Biochemist: The target is an arsenate reductase from Alphaproteobacteria: MINIYGLKNCDSCRKAIKWLNDNNHSYEFFDFKKNSITKDKIKEWLKVHGIDKILNKKSTTWRQLDQNLRDNYESDALTILENFPTLIKRPFWEINSKTLKTLEPGFLDEQKKYLEELKK

The starting binder is a nanobody: QVQLVESGGGLVQAGGSLRLSCAASRRIDDFNAMAWFRQAPGKEREFVAKIVIEFDITTYGDSVKGRFTISRDKGKNTVYLQMDSLKPEDTAVYYCAAGLSVNNNQPPEAYDYWGQGTQVTVSS

Where do they meet?

Structural biologist: All structures and binding effects here are computed, not measured, and nanobody numbering is sequential. The site spans a helix, a strand and nearby loops. In the binder's CDR2, Phe55 nestles against target Lys8, Ile17 and Phe29, while Glu54 forms a salt bridge with target Lys34. CDR3 lies along target Asn24, Ser26 and Tyr27. Each mutant is compared with the parent, the best design so far.

Biochemist: Is N103I/N104Q harmful or helpful?

Structural biologist: Harmful, by prediction. In the parent, Asn103 rests on target Tyr27 and Asn104 hydrogen-bonds to target Ser26. The mutant cannot be placed reliably, and neither mutation can be blamed alone.

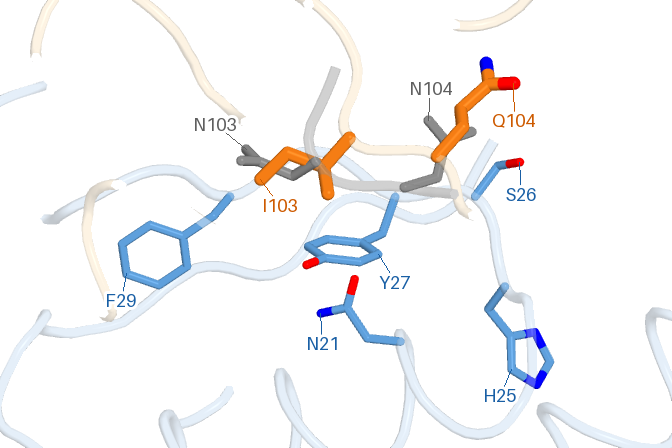
N103I/N104Q near target Ser26 and Tyr27, with old side chains gray, new ones orange and target residues blue. These views use one predicted model apiece and draw its polar contacts as dashes; the discussion ignores those that don't recur across predictions.

Biochemist: In what direction, if any, would N103R move binding?

Structural biologist: Downward, in the model. Long, charged arginine may fit poorly where asparagine meets target Tyr27, though its own contacts are uncertain.

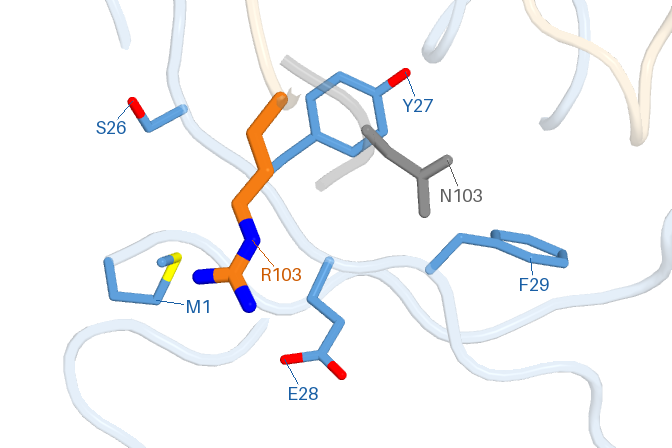
N103R near target Met1, Tyr27 and Glu28.

Biochemist: Say whether F55Y/N103W/N104I raises binding.

Structural biologist: It doesn't; predicted binding falls. Tyrosine adds a hydroxyl beside hydrophobic target Ile17 and Phe29, tryptophan adds bulk by target Tyr27, and isoleucine's side chain cannot hydrogen-bond to target Ser26. With the pose unsettled, any could matter.

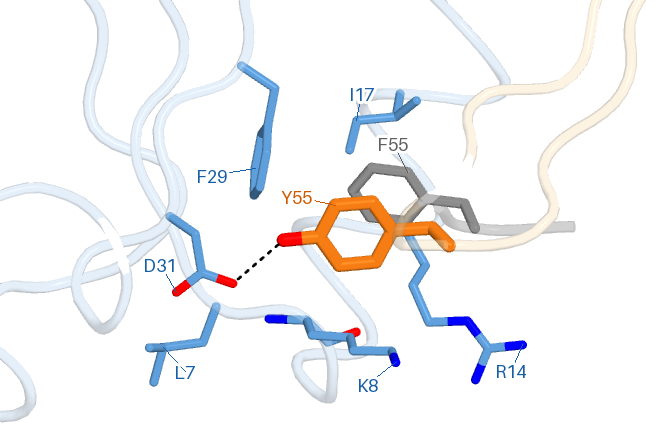
F55Y near target Lys8, Ile17 and Phe29.

Biochemist: Is I28T/N104Q harmful or helpful?

Structural biologist: Helpful, the prediction says, so this becomes the parent. Binder Gln104 still touches target Ser26 but loses asparagine's hydrogen bond, while binder Thr59 gains one to target Asp22. Binder position 28, in CDR1, makes no lasting contact before or after. The contacts don't reveal which mutation helps.

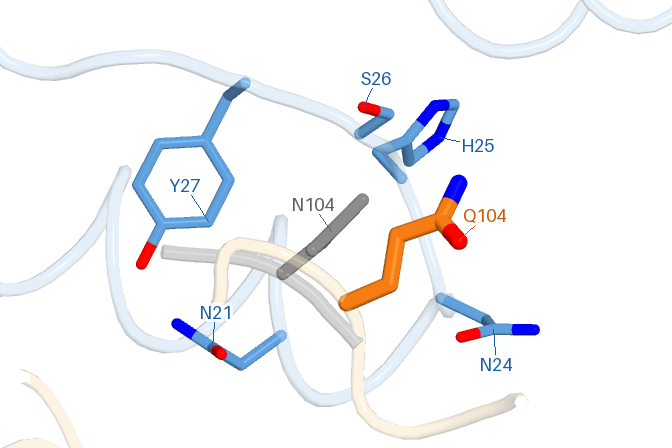
N104Q near target Asn24, Ser26 and Tyr27.

Biochemist: Which way, if any, would N103I/Q106N move binding?

Structural biologist: Downward, as computed. This parent's Asn103 hydrogen-bonds to the backbone of target Tyr27, while Gln106 only grazes target Asn24. Losing that bond to isoleucine may be the cost, but the mutant's placement is unclear.

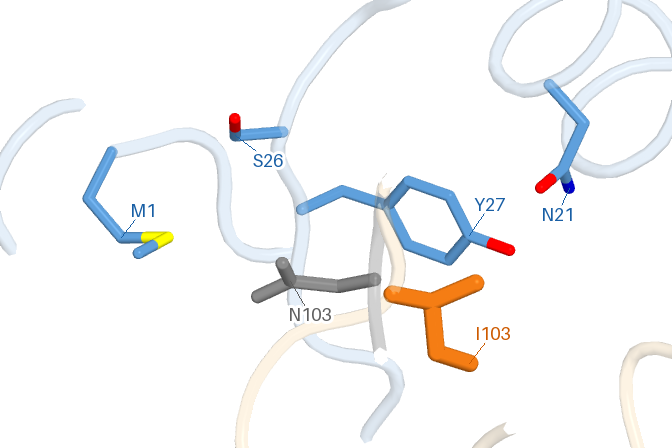
N103I near target Met1, Ser26 and Tyr27.

Biochemist: Say whether F55S/T58R/N103K raises binding.

Structural biologist: It doesn't; modelled binding drops sharply, leaving no dependable pose. Serine removes the ring lying against target Ile17 and Phe29. The other mutations could disturb binder Thr58's backbone hydrogen bond to target Lys18 and binder Asn103's bond to target Tyr27.

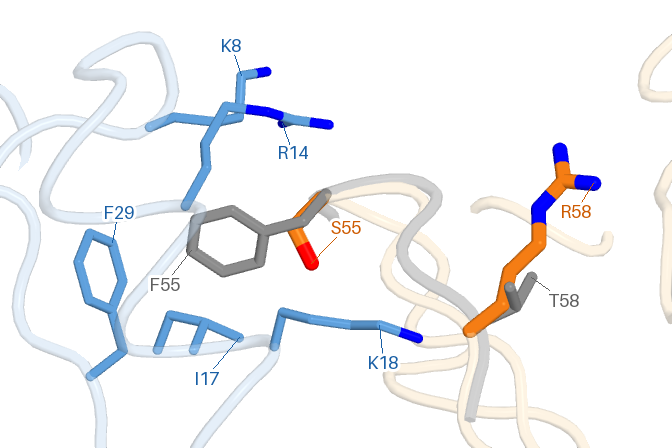
F55S/T58R laid onto the parent's pose, near target Ile17, Lys18 and Phe29.

Biochemist: Is T59S harmful or helpful?

Structural biologist: Harmful, according to the model. Binder Thr59 leans on target Asn21 and hydrogen-bonds to target Asp22. Serine keeps the hydroxyl, so threonine's methyl probably provides packing or orients that bond. Serine's own contacts are unresolved.

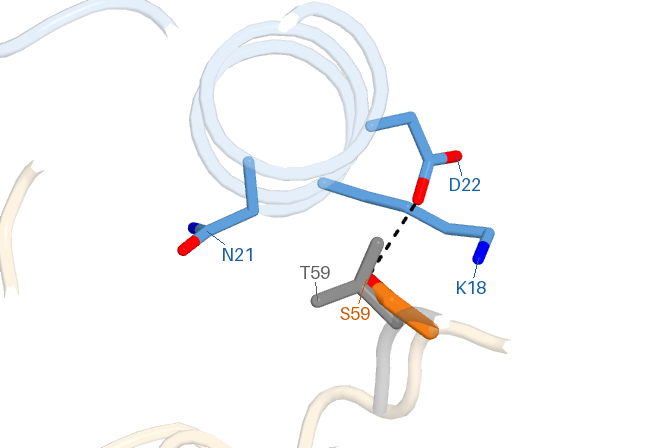
T59S near target Lys18, Asn21 and Asp22.

Biochemist: In what direction, if any, would V52Y/I57V move binding?

Structural biologist: Steeply downward, by prediction. Binder Val52 just brushes target Asn21 and Tyr27, where tyrosine may not fit. Binder Ile57 covers Arg14, Ile17 and Lys18 on the target helix, and valine offers less surface. Without a trustworthy pose, both explanations are tentative.

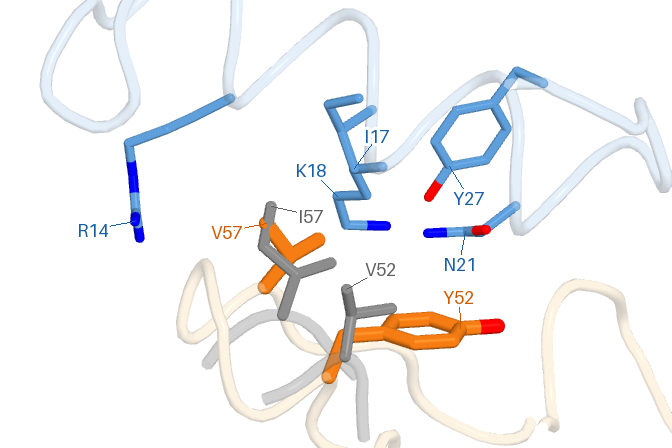
V52Y/I57V near target Ile17, Lys18, Asn21 and Tyr27.

Biochemist: Say whether F55D/T58K raises binding.

Structural biologist: It doesn't; expected binding is far lower, and the arrangement uncertain. Although target Lys8 and Arg14 offer positive charge, aspartate probably cannot replace the hydrophobic packing of binder Phe55. The new lysine may also repel target Lys18, which binder Thr58 holds through its backbone.

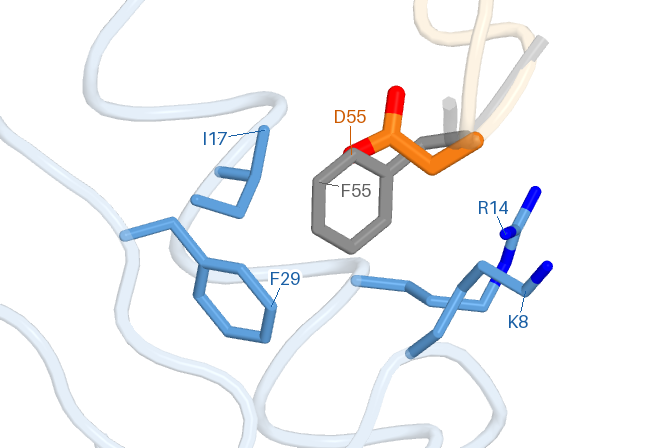
F55D laid onto the parent's pose, near target Lys8, Arg14, Ile17 and Phe29.

Biochemist: Is N103Y/Q106R harmful or helpful?

Structural biologist: Very harmful, as modelled. Tyrosine replaces the small amide bonded to target Tyr27, and arginine brings charge where glutamine skims target Asn24. Crowding is plausible, but no reliable structure shows it.

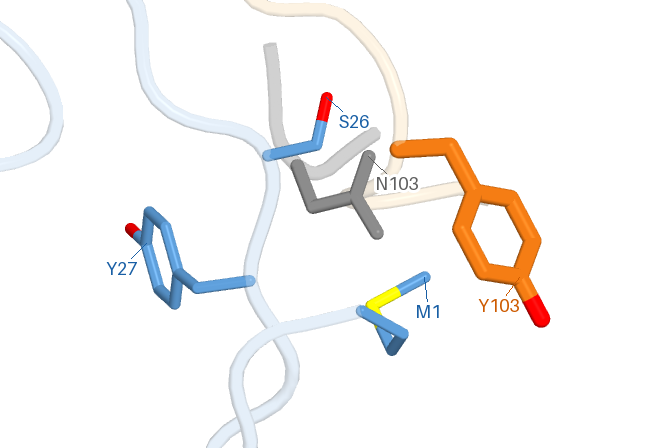
N103Y near target Met1, Ser26 and Tyr27.

Biochemist: Which way, if any, would K50E/T59D move binding?

Structural biologist: Far downward, in the prediction. Binder Lys50 and Thr59 hydrogen-bond to target Asn21 and Asp22, respectively. Acidic replacements could break those bonds and repel that aspartate, though where they settle is unknown.

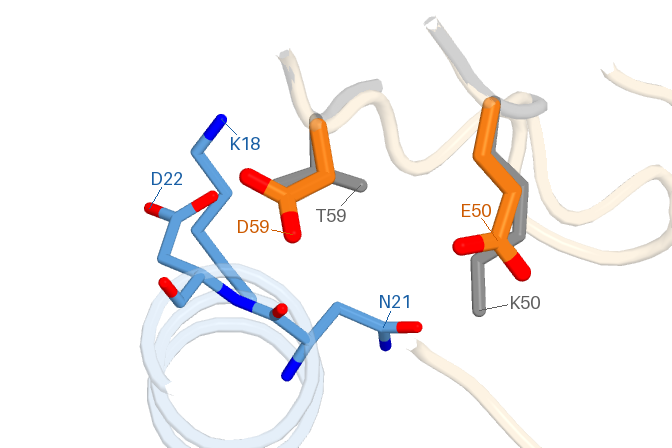
K50E/T59D laid onto the parent's pose, near target Lys18, Asn21 and Asp22.

Biochemist: Say whether V102T/Q106N/P107R raises binding.

Structural biologist: It does, by a large predicted margin, making this the parent. Binder Val102 has no stable contact, whereas Thr102, similarly shaped but bearing a hydroxyl, touches and hydrogen-bonds to target Glu28. Binder Asn106 turns a glancing contact with target Asn24 into a hydrogen bond. Binder Arg107, like the proline, has no steady partner.

The loop's other contacts shift too. Binder Gln104 leaves target Ser26 to lie against target Tyr27, pairing backbone to backbone. Binder Asn103 loses its bond to that tyrosine and meets target Met1, and binder Asn105 releases the backbone of target Asn21. No single mutation can take the credit.

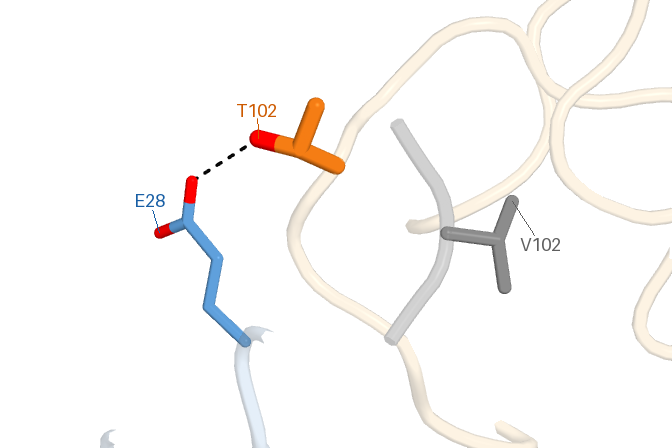
V102T beside target Glu28, with the old binder laid onto the new pose.

Biochemist: Is T102I harmful or helpful?

Structural biologist: Harmful, computationally. Isoleucine still touches target Glu28 but loses the hydrogen bond. Binder Lys50 and Asn106 gain contacts with target Asn21 and Asn24, respectively, yet these apparently don't make up for the missing hydroxyl.

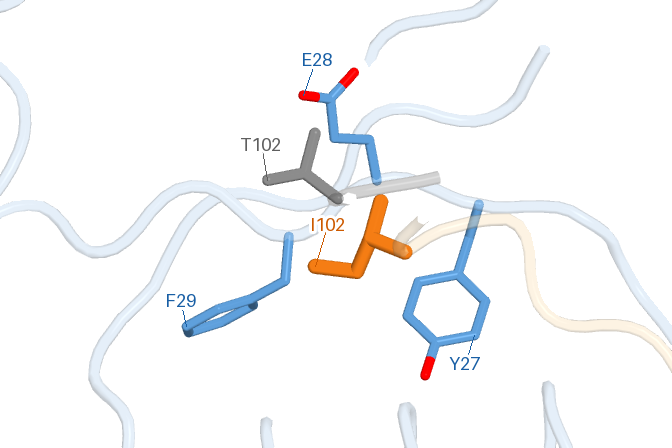
T102I near target Tyr27, Glu28 and Phe29.

Biochemist: In what direction, if any, would N105W move binding?

Structural biologist: Sharply downward, the model says. Binder Asn105 sits against target Ser26. Tryptophan may be too bulky for the loop to stay alongside the strand, although its position cannot be pinned down.

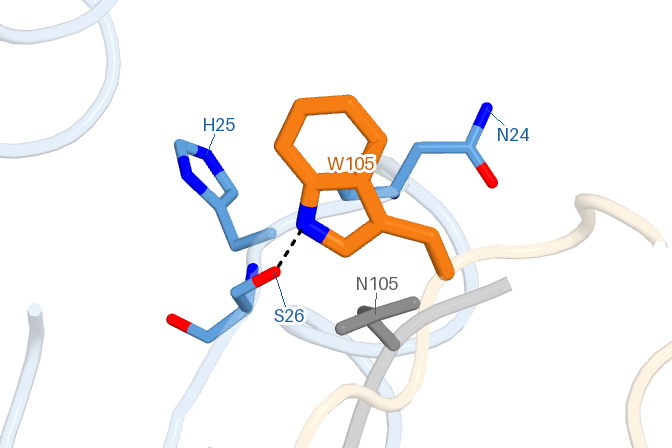
N105W near target Asn24, His25 and Ser26.

Biochemist: Say whether N103I raises binding.

Structural biologist: It does; predicted binding rises greatly, and the mutation is kept. Asparagine touches target Met1, while isoleucine rests against both target Met1 and Glu28. Binder Asn105 also gains a hydrogen bond to target Ser26.

This design differs from the unfavorable N103I/Q106N mutant only by V102T/P107R. A likely reading is that binder Asn103 has already given up its bond to target Tyr27 in this parent, so a hydrophobic replacement adds packing at little cost.

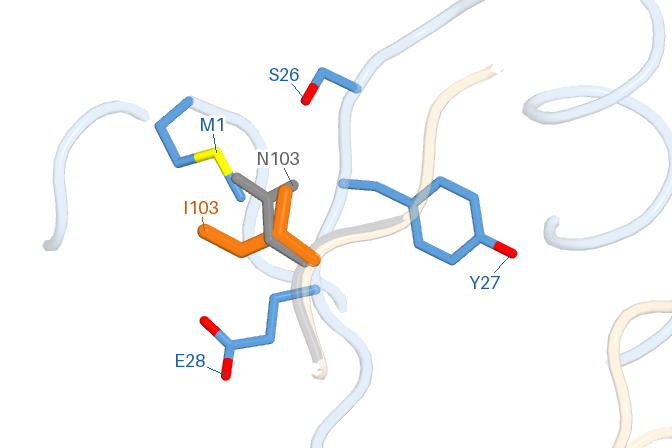
N103I near target Met1, Tyr27 and Glu28.

Biochemist: Which design comes out best?

Structural biologist: The one carrying I28T/V102T/N103I/N104Q/Q106N/P107R, predicted to bind far better than the start, with a confidently modelled interface: QVQLVESGGGLVQAGGSLRLSCAASRRTDDFNAMAWFRQAPGKEREFVAKIVIEFDITTYGDSVKGRFTISRDKGKNTVYLQMDSLKPEDTAVYYCAAGLSTIQNNRPEAYDYWGQGTQVTVSS

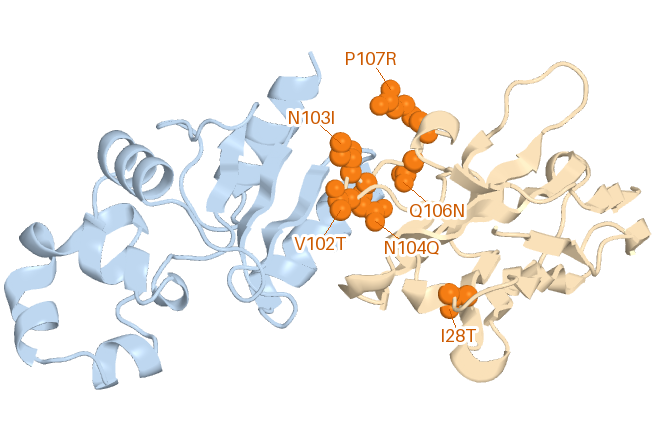
The final complex, with the target pale blue, the binder pale orange and side chains that differ from the start as orange spheres.

Biochemist: What does this target want from a binder?

Structural biologist: The predictions favor preserving CDR2: aromatic Phe55 and aliphatic Ile57 around target Ile17, acidic Glu54 by target Lys34, and hydrogen bonds from Lys50, Thr59 and the Thr58 backbone to the target helix.

In CDR3, they favor a hydroxyl at 102 for target Glu28, backbone pairing at 104 with target Tyr27, and small amides at 105 and 106 for target Ser26 and Asn24. With that loop in place, isoleucine at 103 suits target Met1 and Glu28.

They disfavor trimming binder Thr59, removing the hydroxyl at 102 or putting tryptophan at 105. Combined mutations also argue, less directly, against losing the ring at 55, acids at 50 and 59, and aromatic bulk at 52 or 103.